# Mutational analysis of a minibinder against a cyclophilin-like protein

The target is a cyclophilin-like domain-containing protein from Gammaproteobacteria.

Target sequence: MKIIFDVDGQQIPATLEETPAGRAFADMLPLDLELIDFGGGVEKIADLPGSLPDETASKGVKPVAGDITYYAPWGNLAIFRKGFQHASGLVRLGQFDADFSAIDRSGPINITIESAD

Starting binder sequence: SELREYLERQFEIMDELIEGFKELEDEVEDEELRRFARRERYRTKLARDIYYYVVYEDKDEDIEDVDEDVIDEIRQFIKDAKHRFREALKKANQ

Modelled complex:
Amino acid sequence: MKIIFDVDGQQIPATLEETPAGRAFADMLPLDLELIDFGGGVEKIADLPGSLPDETASKGVKPVAGDITYYAPWGNLAIFRKGFQHASGLVRLGQFDADFSAIDRSGPINITIESAD
Amino acid sequence: SELREYLERQFEIMDELIEGFKELEDEVEDEELRRFARRERYRTKLARDIYYYVVYEDKDEDIEDVDEDVIDEIRQFIKDAKHRFREALKKANQ
Repeated sequence: MKIIFDVDGQQIPATLEETPAGRAFADMLPLDLELIDFGGGVEKIADLPGSLPDETASKGVKPVAGDITYYAPWGNLAIFRKGFQHASGLVRLGQFDADFSAIDRSGPINITIESAD
Repeated sequence: SELREYLERQFEIMDELIEGFKELEDEVEDEELRRFARRERYRTKLARDIYYYVVYEDKDEDIEDVDEDVIDEIRQFIKDAKHRFREALKKANQ
């Protein structure tokens, strides 16, 4: 499933996984979100308007830069700027397909996420 | 150093908050408050582990070279978590 992150007119393509969580996230689109910093530059995070399926959350994931994830205990979107150790509670939704430097920076960022045609 | 001792104390405080939220989660009967305590325990644990990685395990960083913005973020996180913990305790005692 292809989606687009729009940051001040810069469009960044991403691909969602064909999982229950990925499909549920795609069904929420379009979204207007404010990404904020978390974890000393490791993550950009935003609240979501609803919960996603979290059956794999107990397994967790080992995130890498460019991963688009959901942190089930808090119900937030979590985009990883850097890799991190394996973390329980994370559900991978997808990953950026291209350079995401417009998001990979400090400070609050307003974004729009849309389905791609 | 003073910074090293300061940061060690901050991680100790986060560990104490995690245990405090766990105790609330285990002991309160109110379901909404129990869910709140569980959420705060998870968030504080994740934050603690990420901050620990950034401060001590990120390659080629001396603790004395840790970014002030990271230190400020840790301080603010703890301040907010302490506030939420105190509010939860007040509700648990009502």

All structures and binding outcomes described here are computed predictions rather than measurements.

## The second and fourth helices

The first mutation, Y42V, replaces a tyrosine in the binder's second helix that rests against target P73 and forms a backbone hydrogen bond with target Y71. Predicted binding is a regression from the baseline, the best design so far, which here is the starting sequence. No reliable bound arrangement emerges, possibly because valine is too short to cover P73 and is poorly suited to a helix.

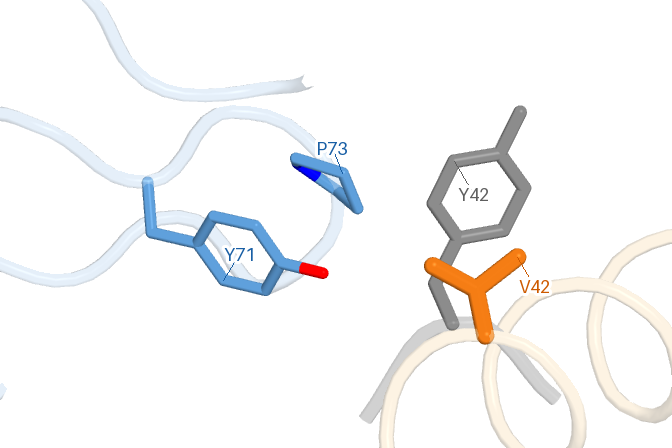
Y42V beside target Y71 and P73, with the old side chain in gray, the new one in orange and target residues in blue. In every panel, a dashed line is a polar contact in that particular model; some don't hold up in repeat predictions, and the text doesn't count them.

D49E lengthens a second-helix aspartate that only grazes target F84 and Q85. This variant's modelled binding underperforms the baseline. Its position on the target becomes uncertain although the charge is conserved, and the aspartate's marginal contacts do not explain why.

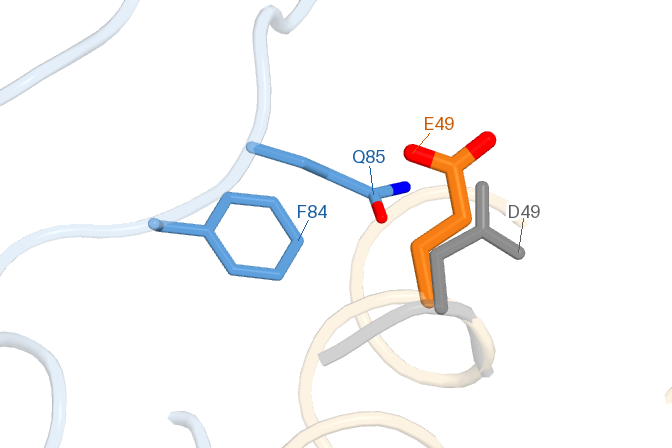
D49E beside target F84 and Q85.

The adjacent binder residue, I50, nestles among target F38, G39, V42 and F84, and I50F makes it aromatic. The mutant should bind far less avidly than the baseline. It cannot be placed with confidence, which suggests that this hydrophobic site accommodates isoleucine but not a larger, rigid ring.

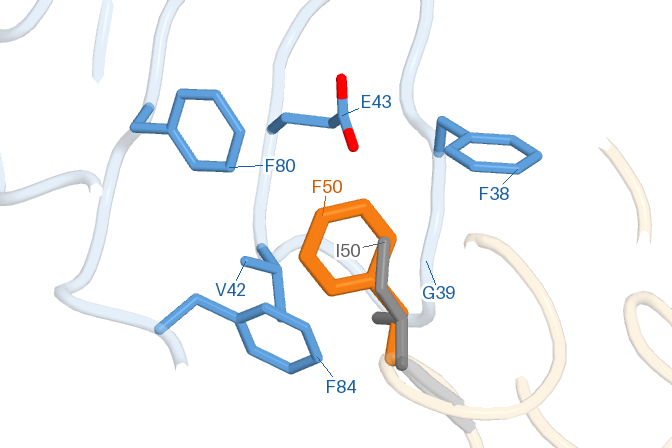
I50F among target F38, G39, V42, E43, F80 and F84.

Y42F removes only the hydroxyl from the binder tyrosine that meets target Y71 and P73. The prediction is essentially no change from the baseline, and tyrosine is retained. Phenylalanine preserves both the backbone hydrogen bond and the packing, so the ring, which valine lacks, is probably the useful feature.

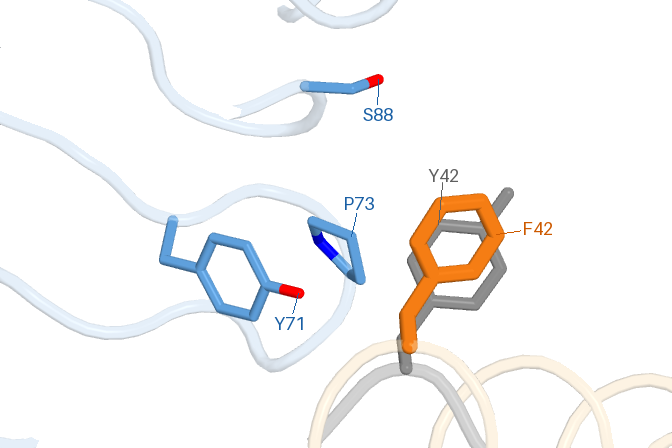
Y42F with target Y71, P73 and S88.

In the binder's fourth helix, E73L replaces a glutamate that hydrogen-bonds to the backbone of target G39 and G40. The variant's computed binding falls far below the baseline. No dependable complex is obtained, plausibly because leucine's side chain cannot accept hydrogen bonds from this glycine-rich loop.

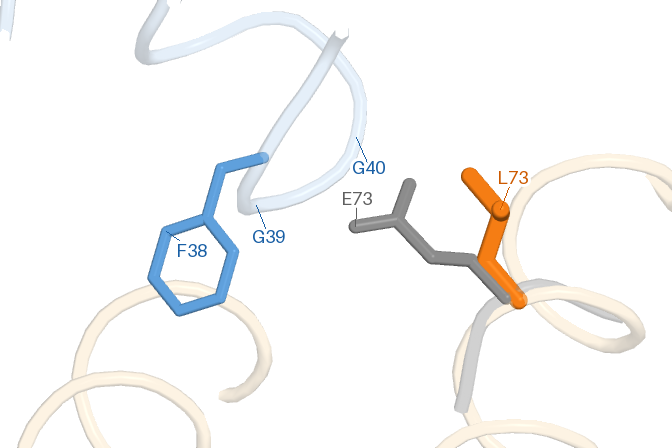
E73L beside target F38, G39 and G40.

D49A trims the binder aspartate at the fringe of target F84 and Q85 to a methyl group. This mutant is expected to bind much less avidly than the baseline. Its binding mode is unresolved. Since alanine generally favors helices, the missing carboxylate is a likelier cause than helix disruption, although the contacts reveal no role for it.

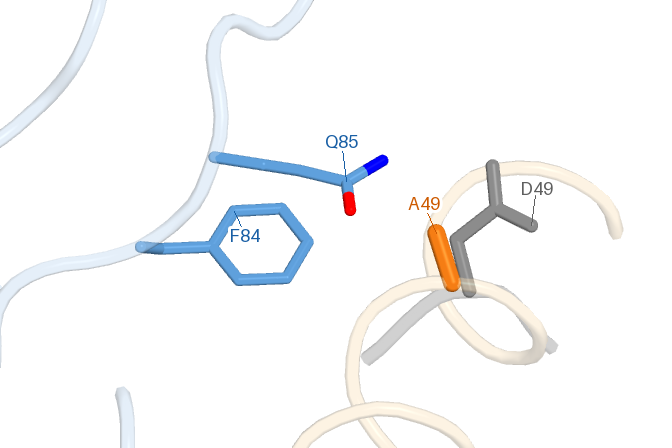
D49A near target F84 and Q85.

One turn further along the second helix, Y53V replaces a tyrosine lying against target F84. The predicted result is a large regression from the baseline, which is still the starting design. The binder has no well-defined placement, perhaps because valine cannot reproduce the broad contact between aromatic rings.

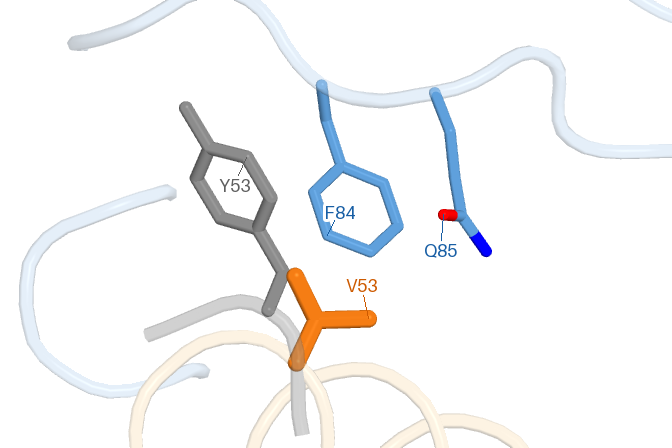
Y53V with target F84 and Q85.

## The aromatic surface around target W74 and F38

R39K exchanges one basic residue for another in the second helix, where the arginine forms a backbone hydrogen bond with target W74. The variant's predicted binding outperforms the baseline, and R39K is carried forward. Lysine packs against W74 in place of that bond; its flexible methylene chain may fit the indole ring more comfortably.

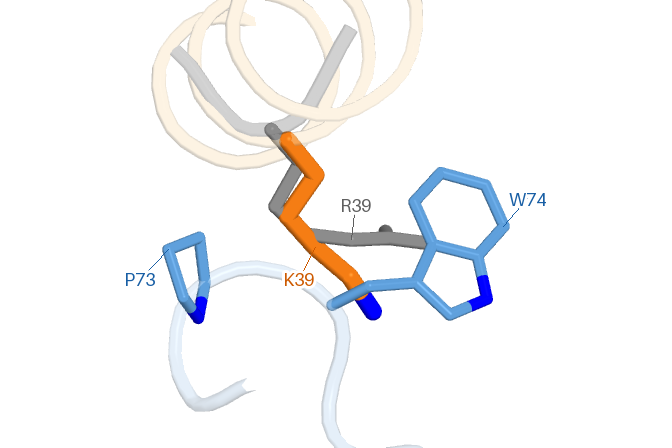
R39K beside target P73 and W74.

On this background, L46F enlarges a second-helix leucine that contacts target F38 and Y71. The mutant should bind less avidly than the baseline. Phenylalanine keeps those partners and also reaches target A87, so lost contacts are not the explanation. The ring may instead crowd a site that leucine already fills adequately.

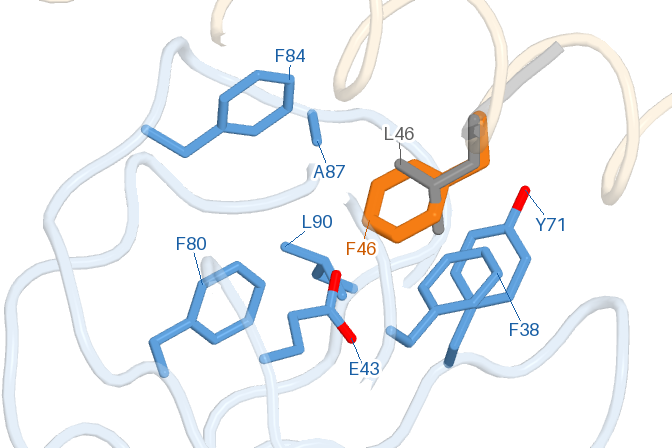
L46F among target F38, E43, Y71, F80, F84, A87 and L90.

R43P puts proline into the second helix at an arginine that, in the current baseline, lies against target F38 and W74. Modelled binding shows a severe regression from the baseline. No trustworthy docking is found. Proline lacks both the amide hydrogen that a helix needs and arginine's reach, so it probably disturbs the backbone and the packing together.

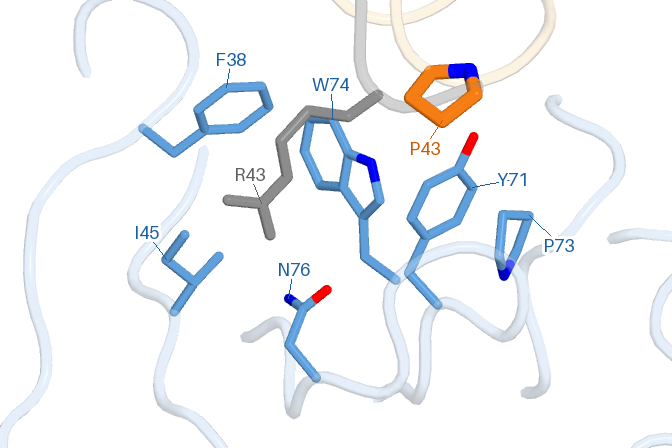
R43P with target F38, I45, Y71, P73, W74 and N76.

## Binder loop position 58 and the second helix

D58E extends a binder loop aspartate that forms a salt bridge with target K82. In the prediction, this variant's binding surpasses the baseline, and the mutation is adopted. The salt bridge persists, so the contacts alone do not explain the gain, though the extra methylene might let the loop sit more favorably.

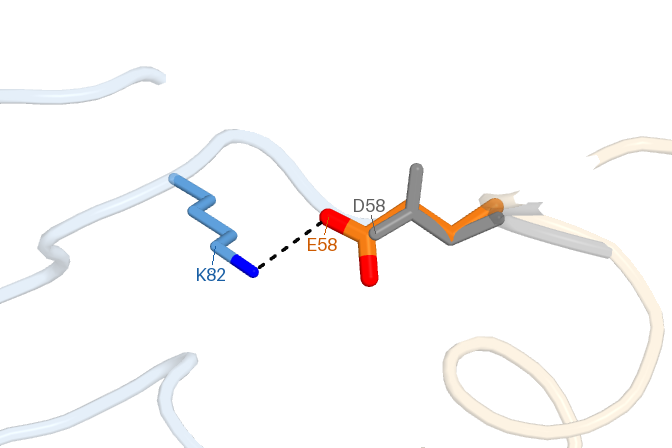
D58E beside target K82.

E58Y then exchanges that glutamate, still paired with target K82, for a neutral aromatic residue. The mutant should bind more avidly than the baseline and takes its place. Tyrosine lies along K82 and hydrogen-bonds to the backbone of target G83. The salt bridge thus appears dispensable, and the gain could reflect either the new contacts or the removal of negative charge.

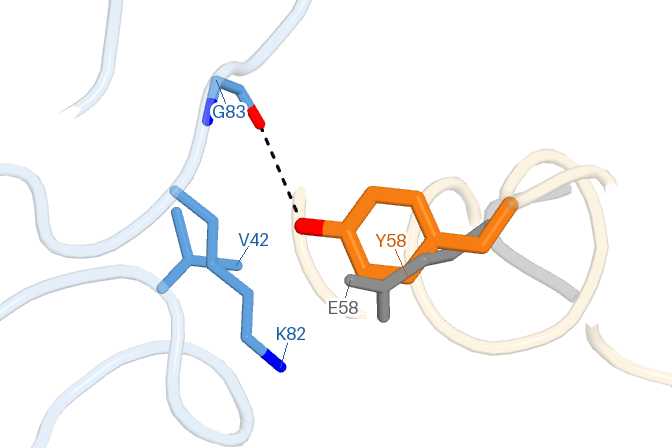
E58Y with target V42, K82 and G83.

With K39 and Y58 in the binder, Y53Q substitutes an amide for the ring resting on target F84. The computed outcome is a steep regression from the baseline. Yet glutamine still touches F84 and hydrogen-bonds to the backbone of target G83 and Q85. Binder L46 and D49 also gain packing against F84, and binder K39 gains a backbone hydrogen bond with target W74. These additions do not account for the decline, but taken with Y53V, the result suggests that the aromatic ring matters more than extra polar contacts.

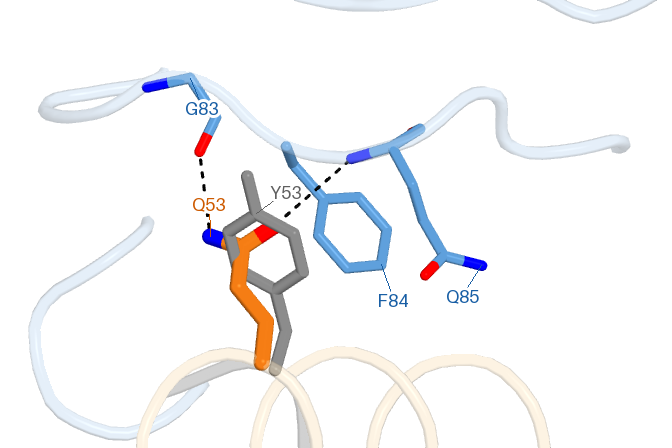
Y53Q beside target G83, F84 and Q85.

D49V introduces a branched hydrophobic side chain where the binder's aspartate brushes target F84 and Q85. The variant's predicted binding greatly underperforms the baseline, and no convincing complex emerges. Glutamate costs less here than either alanine or valine, which hints that negative charge matters, for reasons the direct contacts leave unexplained.

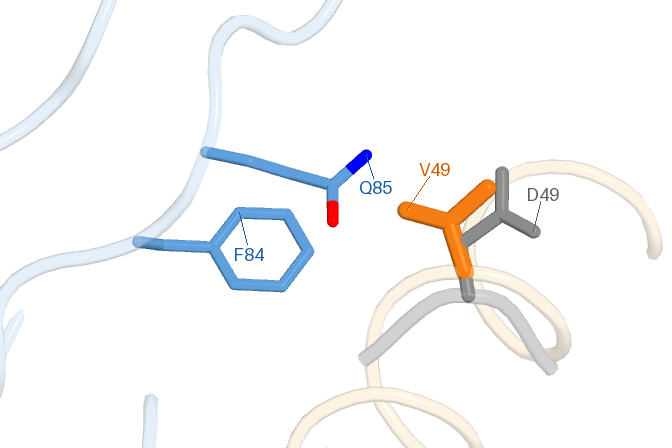
D49V near target F84 and Q85.

Y58R places a positive charge in the binder loop, replacing the tyrosine that engages target K82 and G83. This mutant should bind about as well as the baseline, and tyrosine stays. Arginine makes no persistent contact with the target, which weakens the case that tyrosine's contacts produce its advantage. What the two share is the absence of an acidic group, and that may be the more relevant property.

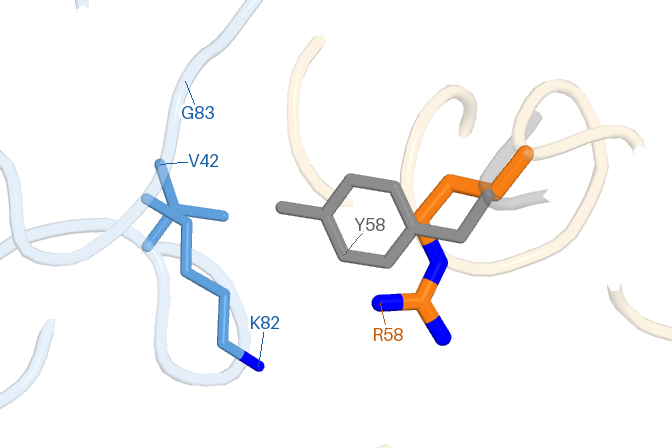
Y58R with target V42, K82 and G83.

E40H and Y52K are introduced together in the second helix, where E40 leans on target W74 and Y52 has no lasting contact with the target. Predicted binding is an improvement on the baseline, and both mutations are kept. Histidine continues to pack against W74, while lysine likewise finds no stable partner on the target. Elsewhere, binder Y53 now touches target G83, and binder V70 touches target G40. An imidazole may suit the tryptophan better than a carboxylate does, or lysine may act indirectly, but neither mutation is tested alone and the credit cannot be assigned.

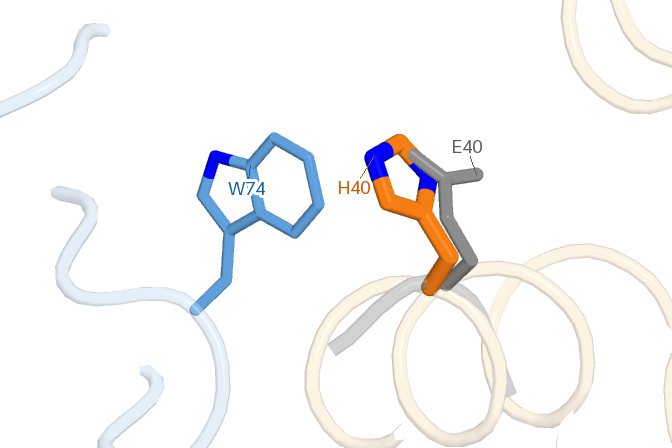
E40H beside target W74.

## The interface as a whole

The best design overall carries R39K, E40H, Y52K and D58Y, and is predicted to bind far better than the starting design, in a confidently modelled complex.

Final binder sequence: SELREYLERQFEIMDELIEGFKELEDEVEDEELRRFARKHRYRTKLARDIYKYVVYEYKDEDIEDVDEDVIDEIRQFIKDAKHRFREALKKANQ

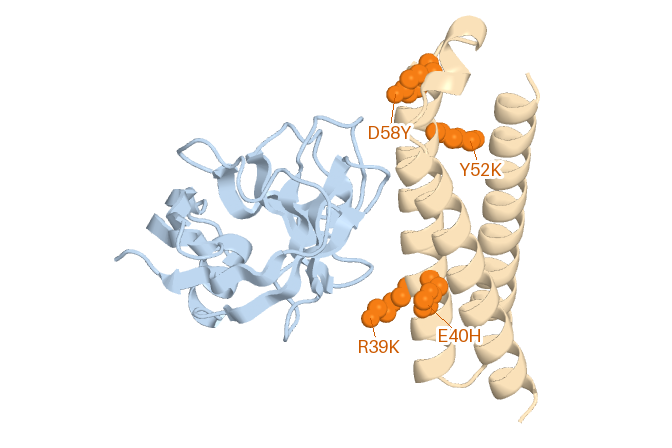
The final complex, with the target in pale blue, the binder in pale orange and the side chains that differ from the start as orange spheres.

The predictions favor a binder whose second helix covers the target's aromatic residues with closely fitted side chains. Binder L46 and I50 are best left aliphatic against target F38 and its surroundings, since phenylalanine is disfavored at both, especially at position 50. On either side, aromatic rings are preferred: tyrosine or phenylalanine at binder position 42 against target P73, and tyrosine at position 53 against target F84. Binder K39, H40 and R43 pack against target W74, with lysine preferred to arginine at position 39 and histidine supported only in combination with Y52K.

Among polar positions, the predictions favor keeping binder E73 to hydrogen-bond with the target's glycine-rich loop, and binder D49 despite its slight contact. At binder position 58, tyrosine or arginine appears preferable to an acid, even though an acid pairs with target K82. The changes to avoid are proline within the second helix, extra bulk at positions 46 and 50, loss of the rings at 42 and 53, and hydrophobic replacements for the acids at 49 and 73.